# Fitting a nanobody to a FeoA domain

A binding site that combines oily side chains, exposed strand backbone and acidic groups poses a chemical problem: how can a binder cover the nonpolar surface while giving the polar atoms partners? Here the target is a FeoA domain protein from the Terrabacteria group, and the binder is a nanobody.

Target sequence: MPLVVVPMGKGVQISKLRVDDKTKRHLANLGILPGEIITLISESSGDLIIKVRGSKLAINKDLAIKIFVN

Starting nanobody: EVQLVESGGGVVQPGRSLRLSCAASGFTISDNIMHWVRQAPGKGLEWIGNISRSGSTVYNPSLKSLVTISRDDSTNTLYLQMNSLRAEDTAIYYCARDAHPGISVVGDISNLDSWGKGTLVTVSS

The predicted pose of the binder on its target:
Amino acid sequence: MPLVVVPMGKGVQISKLRVDDKTKRHLANLGILPGEIITLISESSGDLIIKVRGSKLAINKDLAIKIFVN
Amino acid sequence: EVQLVESGGGVVQPGRSLRLSCAASGFTISDNIMHWVRQAPGKGLEWIGNISRSGSTVYNPSLKSLVTISRDDSTNTLYLQMNSLRAEDTAIYYCARDAHPGISVVGDISNLDSWGKGTLVTVSS
């Protein structure tokens, strides 16, 4: 299911990323790749703040809609 | 050529407000994540906050009540509004562009690929 519909505070596992290879490599360097657990911290106008391995990341809505979870 | 030019710095009295501007050329600021960063005399760089492509803002928690980031897409200009200025807000203020348009690590300045020369704000005691 899309990451953008997941309840806040719930740890979810990334299933796939519908992004180009350059973006996929960048996300992987930040710990965003299939199999990783991430937690939604907050949402504002579709932009997300998530937590991955202790770091907080701000994700624009046009990228967030391309991230899918189990 | 990508350029960022800050302006609006100067000497202000404590308790006053100041709005800094950052004129961008060579790219569209609304297609990018834009940041403000400052450096007090003798100190390291301190991240102030950013504004996303959608206009959403994230702030350094220690500065959140004192600052507001905005932009004007029609003039390709980024703004930093600072209120209730204190002597410790004396610093060079920089605007910068994130290397990635869609995601940023909150509080991290290591991925900012274009910087302005900065504008000095001095809060006189």

All structures and binding changes are computed predictions, not measurements. Numbering is sequential along each chain, rather than by antibody convention.

Initially, the nanobody's CDR2 loop meets target Asp47 and its surroundings, while CDR3 follows a target strand and reaches nearby helices. Each candidate swaps nanobody residues in the working design, the best so far, and only improvements carry forward.

## 1. p.Ser104Phe

Problem: What does p.Ser104Phe do in CDR3?

Solution: Predicted affinity falls. Ser104 shares a backbone hydrogen bond with target Ala58, but the candidate cannot be placed reliably, leaving the cause unclear.

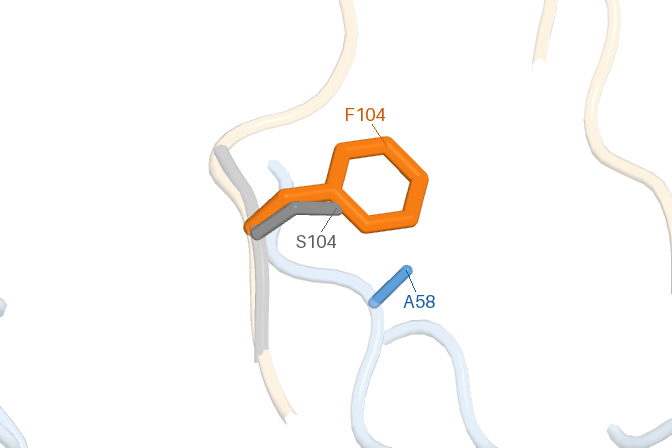
The p.Ser104Phe swap beside target Ala58, with the old side chain gray, the new one orange and target residues blue. Each close-up shows one of several predicted models, with close polar atoms joined by dashes; the discussion ignores those that don't recur across predictions.

## 2. p.Ser104Gly

Problem: How does removing that side chain with p.Ser104Gly fare?

Solution: It is predicted to be severely damaging, and no dependable binding arrangement emerges. Glycine's flexibility may unsettle the backbone pairing with target Ala58.

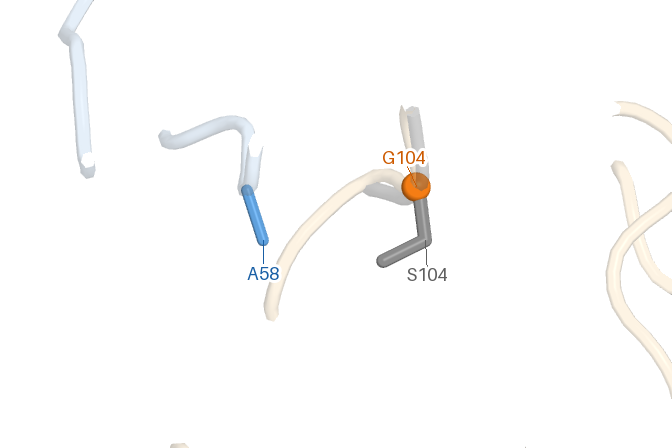
The p.Ser104Gly swap beside target Ala58.

## 3. p.Ser56Asp, p.Val58His, p.Gly102Asp

Problem: What happens when p.Ser56Asp and p.Val58His in CDR2 join p.Gly102Asp in CDR3?

Solution: Predicted affinity rises sharply, and this becomes the working design. Where Ser56 hydrogen-bonds to target Ser44 and Asp47, Asp56 bonds to target Ser44, Ser45 and the backbone of Gly46 and Asp47, despite Asp47's like charge. His58 retains valine's contact with target Ile49, adding contact with Ala58 and a hydrogen bond to Asp47. Asp102 keeps glycine's backbone bond to target Asn60 and also rests against Asn60 and Leu63. Fuller polar pairing and coverage may help, but no single swap can take credit.

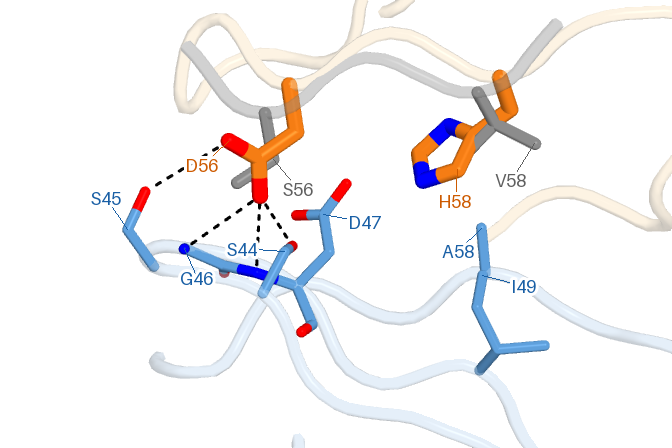
The p.Ser56Asp and p.Val58His swaps near target Ser44 to Asp47, Ile49 and Ala58.

## 4. p.Arg53Val

Problem: What follows from removing a CDR2 charge with p.Arg53Val?

Solution: The swap is predicted to be tolerated, without gain, so Arg53 stays. Arginine hydrogen-bonds to target Asn60 and forms a salt bridge with target Asp62, whereas valine only grazes Asn60. Binder Val105 gains contact with target Leu57. The salt bridge appears dispensable.

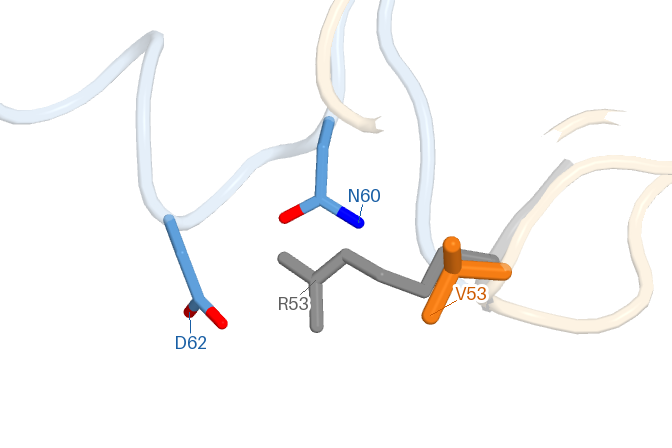
The p.Arg53Val swap near target Asn60 and Asp62.

## 5. p.Asp56Leu

Problem: How does CDR2 respond to the nonpolar swap p.Asp56Leu?

Solution: Predicted affinity is about unchanged, and Asp56 stays. Leucine leans on target Ser44 and Asp47 without aspartate's hydrogen bonds, and binder His58 loses its bond to target Asp47. Relief from charge repulsion may offset these losses.

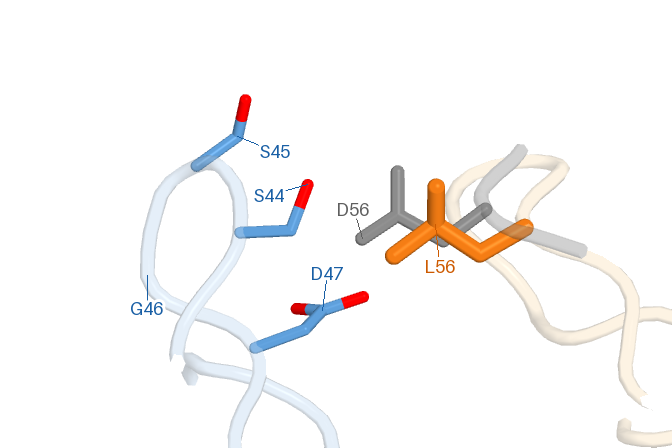
The p.Asp56Leu swap beside target Ser44 to Asp47.

## 6. p.Val106Ile

Problem: What does one extra carbon, through p.Val106Ile, do in CDR3?

Solution: It is predicted to be advantageous and enters the working design. Isoleucine preserves valine's backbone bond to target Lys56 and contacts with Lys56 and Leu57, while also reaching target Ile49 and Ala58. It probably covers the nonpolar strand surface more fully.

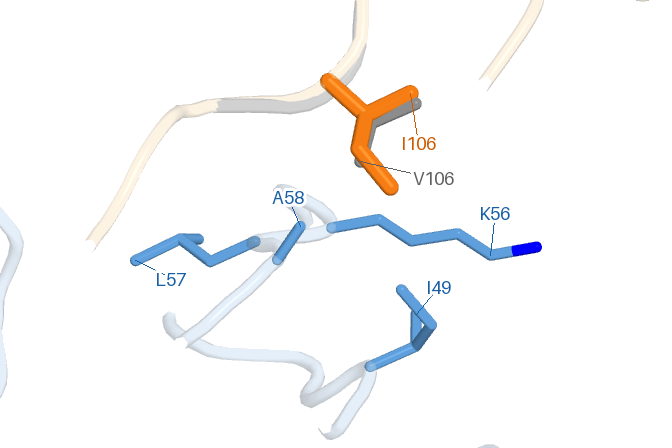
The p.Val106Ile swap among target Ile49, Lys56, Leu57 and Ala58.

## 7. p.Ser52His, p.Asp56Arg, p.Ile103Tyr

Problem: How do p.Ser52His and p.Asp56Arg in CDR2 combine with p.Ile103Tyr in CDR3?

Solution: The candidate is disfavored by the calculation. His52 trades serine's bond to target Asp47 for one to Asn60 and contact with Ala58. Arg56 bonds to target Ser42 and the Asp47 backbone, abandoning the Ser44 to Gly46 loop. Tyr103 keeps isoleucine's nonpolar neighbors except target Leu57. The larger side chains may fit poorly, though their effects cannot be separated.

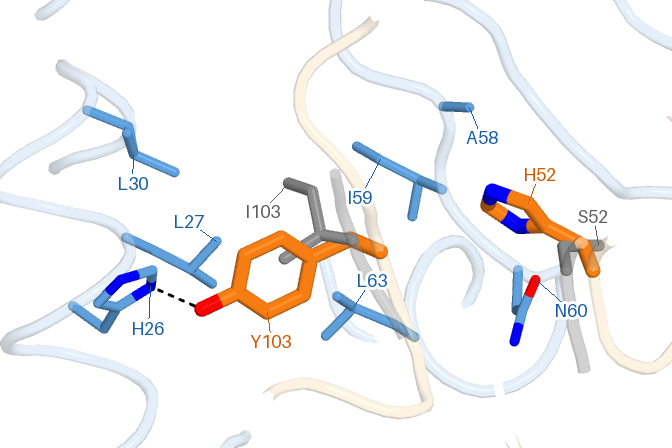
The p.Ile103Tyr and p.Ser52His swaps near target Leu27, Leu30, Ala58, Ile59, Asn60 and Leu63.

## 8. p.Ser54Arg, p.Asp56Thr, p.Asp102Ser

Problem: What comes of p.Ser54Arg and p.Asp56Thr in CDR2 with p.Asp102Ser in CDR3?

Solution: Predicted affinity falls. Arg54 lacks serine's hydrogen bond to target Asp47, and Thr56 replaces aspartate's network with a bond to the target's Ser45 backbone. Ser102 keeps the backbone bond to target Asn60 but no longer nestles against it. These losses may act together.

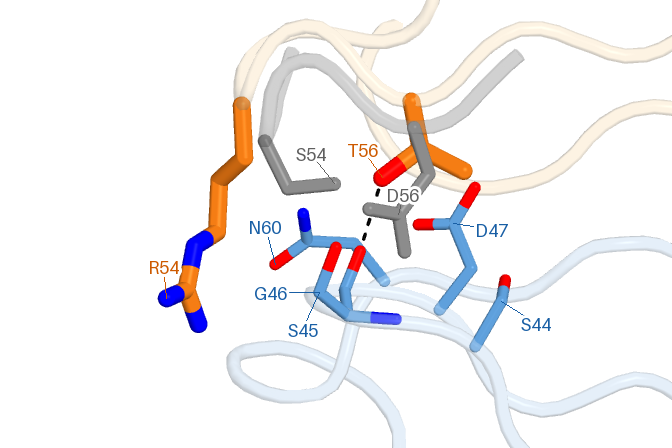
The p.Asp56Thr and p.Ser54Arg swaps near target Ser44 to Asp47 and Asn60.

## 9. p.Arg53Val

Problem: How does p.Arg53Val fare now that the nanobody carries Ile106?

Solution: It is again predicted to be tolerated, and is not adopted. Valine gives up the bonds to target Asn60 and Asp62, merely brushing the former. Competition from water may limit what those bonds are worth.

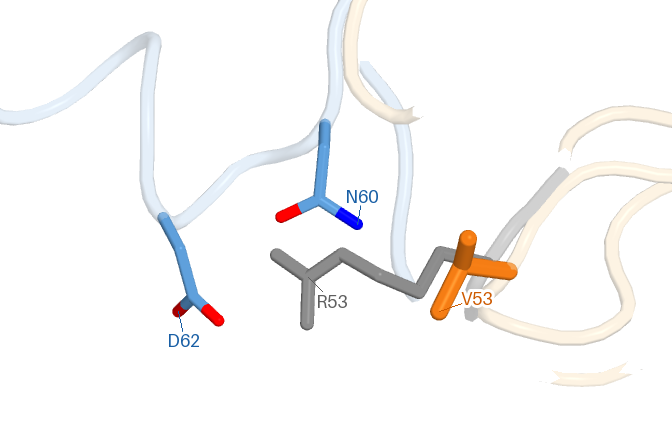
The p.Arg53Val swap beside target Asn60 and Asp62.

## 10. p.Ile103Asp

Problem: What is the effect of p.Ile103Asp in CDR3?

Solution: Predicted affinity falls steeply. Ile103 sits among target Leu27, Leu30, Leu57, Ile59 and Leu63, between helices and strand. The candidate yields no trustworthy complex, plausibly because burying a carboxylate there strips away its water without supplying polar partners.

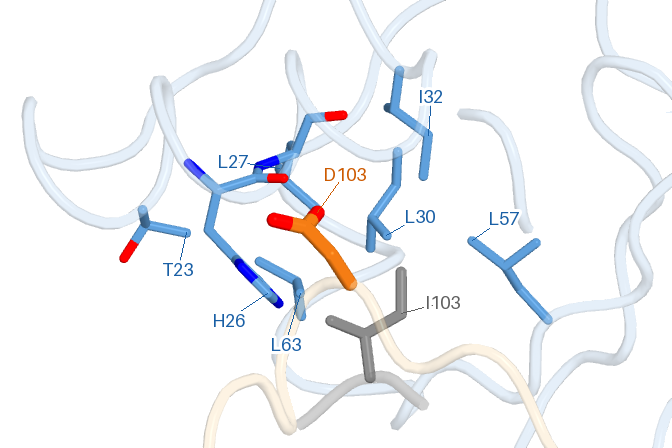
The p.Ile103Asp variant laid onto the earlier design's pose, near target Leu27, Leu30, Leu57 and Leu63.

## 11. p.Ser52Asn

Problem: What does exchanging a CDR2 hydroxyl for an amide, p.Ser52Asn, do?

Solution: It is predicted to be damaging. Asparagine still hydrogen-bonds to target Asp47, but binder Ser54 loses its hold on target Gly46 and Asp47, and binder Asp56 sits less snugly against the latter. The longer side chain may displace its neighbors.

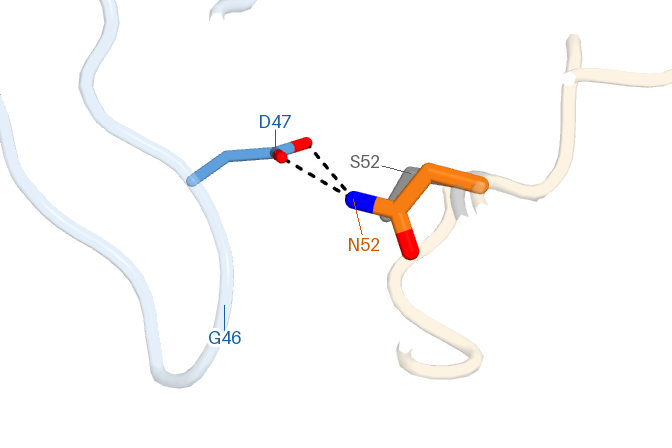
The p.Ser52Asn swap beside target Gly46 and Asp47.

## 12. p.Ser104Phe

Problem: How does p.Ser104Phe fare in the current working design?

Solution: It is favored by the calculation and carried forward. Phenylalanine keeps the backbone bond to target Ala58 and also lies against that residue, while binder Ile106 loses its own contact there. The contrast with candidate 1 suggests that the intervening swaps help position the loop to accommodate the ring.

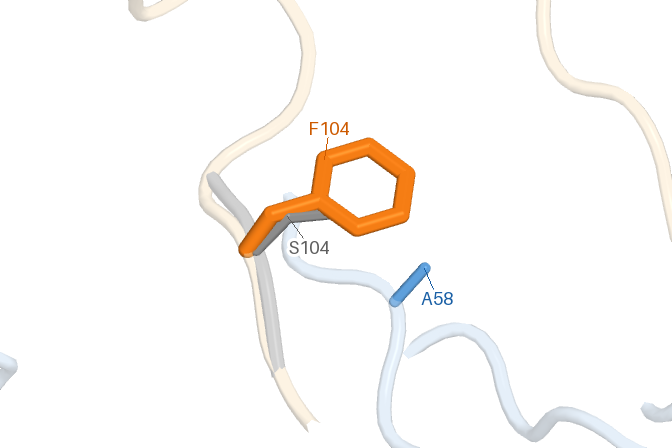
The p.Ser104Phe swap next to target Ala58.

## 13. p.Asp102Ser, p.Val105Tyr, p.Ile106Trp

Problem: What happens when CDR3 takes p.Asp102Ser, p.Val105Tyr and p.Ile106Trp together?

Solution: The combination is predicted to be severely damaging. In the working design, Asp102 touches target Asn60 and Leu63, Val105 meets target Leu57, and Ile106 covers target Ile49, Lys56 and Leu57. The new rings may crowd the strand, but without a reliable modelled complex this remains conjecture.

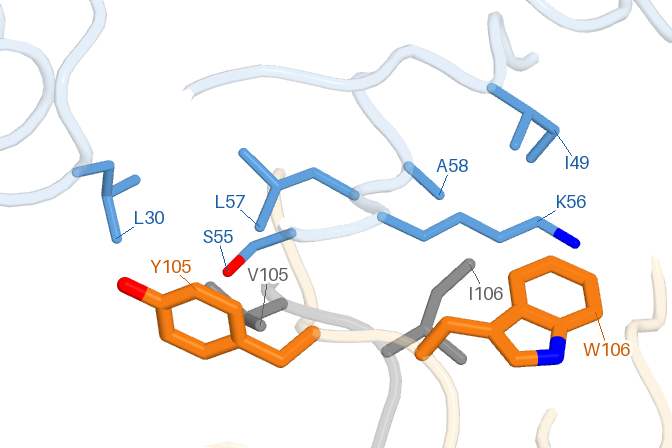
The p.Ile106Trp and p.Val105Tyr swaps near target Leu30, Ile49 and Ser55 to Ala58.

## 14. p.Asp56Ser, p.Phe104Tyr, p.Ile106Val

Problem: How do the reversions p.Asp56Ser and p.Ile106Val fare alongside p.Phe104Tyr?

Solution: The calculation strongly disfavors this candidate. Of aspartate's partners, Ser56 keeps only target Ser44. Val106 no longer reaches target Ile49, and binder His58 leaves target Ala58, although Tyr104 preserves phenylalanine's contacts. Thinner coverage by both loops may explain the drop.

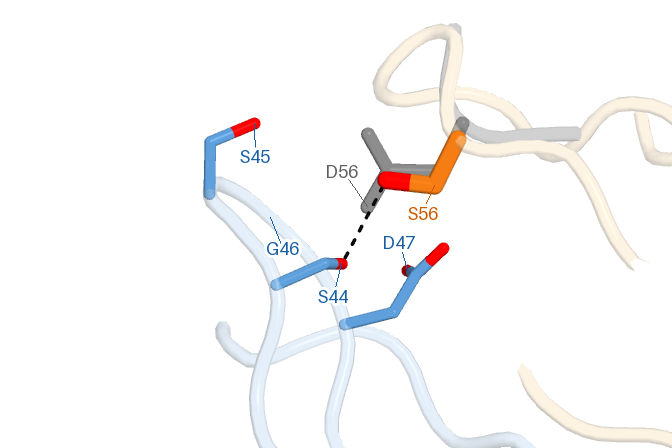
The p.Asp56Ser swap beside target Ser44 to Asp47.

## 15. p.Phe104Tyr

Problem: What does p.Phe104Tyr do alone?

Solution: Predicted affinity falls. Both residues touch target Ala58 and bond to its backbone. Binder His58 shifts from target Ala58 to Ile49, while binder Ile106 regains target Ala58. These contacts do not clearly explain the hydroxyl's cost.

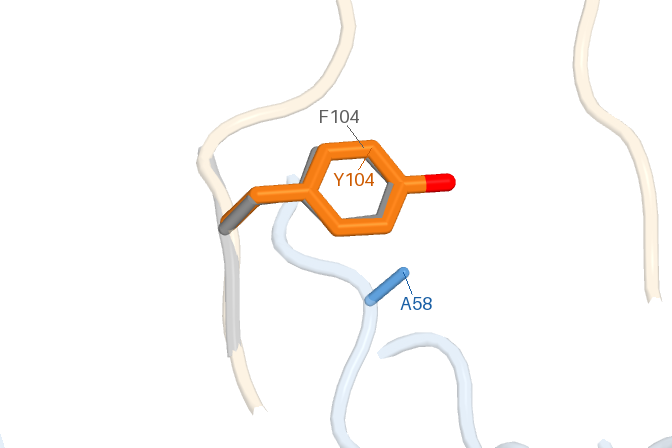
The p.Phe104Tyr swap beside target Ala58.

## 16. p.Asp56Tyr

Problem: How does CDR2 respond to the aromatic swap p.Asp56Tyr?

Solution: It is predicted to be damaging. Tyrosine rests against target Ser44 and Asp47 and forfeits aspartate's hydrogen bonds. Since the tolerated leucine does likewise, the ring's size or shape is a likelier cause than the lost bonds alone.

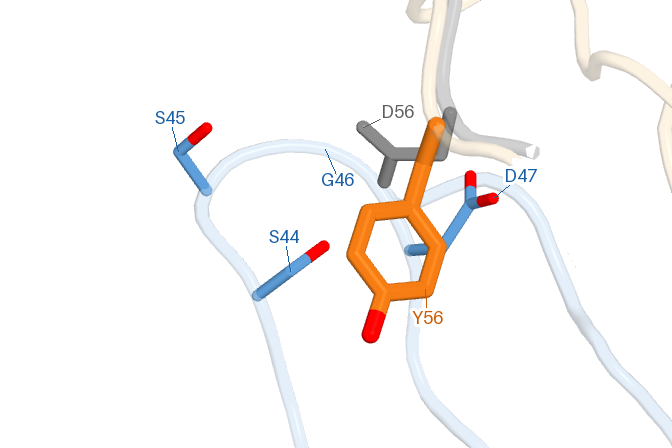
The p.Asp56Tyr swap beside target Ser44 to Asp47.

## What this target wants from a binder

The best design carries p.Ser56Asp, p.Val58His, p.Gly102Asp, p.Ser104Phe and p.Val106Ile. Its interface is confidently modelled, and its predicted affinity is far above the starting nanobody's.

Final sequence: EVQLVESGGGVVQPGRSLRLSCAASGFTISDNIMHWVRQAPGKGLEWIGNISRSGDTHYNPSLKSLVTISRDDSTNTLYLQMNSLRAEDTAIYYCARDAHPDIFVIGDISNLDSWGKGTLVTVSS

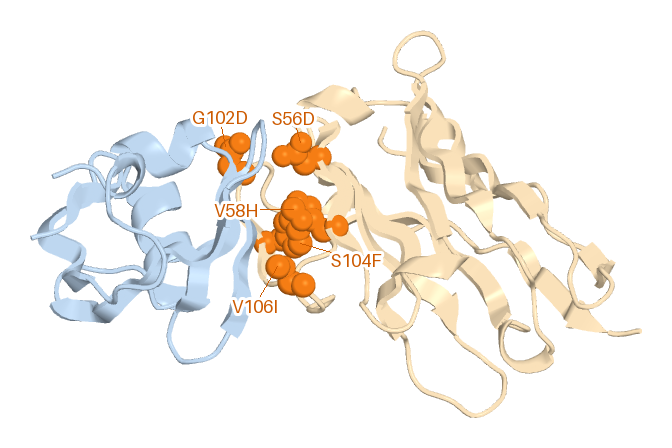
The whole final complex, with the target pale blue, the binder pale orange and side chains that differ from the start as orange spheres.

The predictions favor a CDR3 whose backbone at positions 102, 104 and 106 pairs with target Asn60, Ala58 and Lys56. Nonpolar side chains complete the fit: Ile103 in the target's leucine-rich patch, Ile106 reaching target Ile49, and Phe104 against target Ala58, though phenylalanine helps only in the improved background.

In CDR2, they favor small hydrogen-bonding residues, Ser52 and Ser54, around target Asp47. Binder Asp56, His58 and Asp102 are favored as a group, although position 56 also accepts leucine and the Arg53 salt bridge appears optional.

The predictions argue against aspartate at binder position 103, glycine or tyrosine at 104, asparagine at 52 and tyrosine at 56. Large aromatics at 105 and 106 also look risky, though they appear only in combination.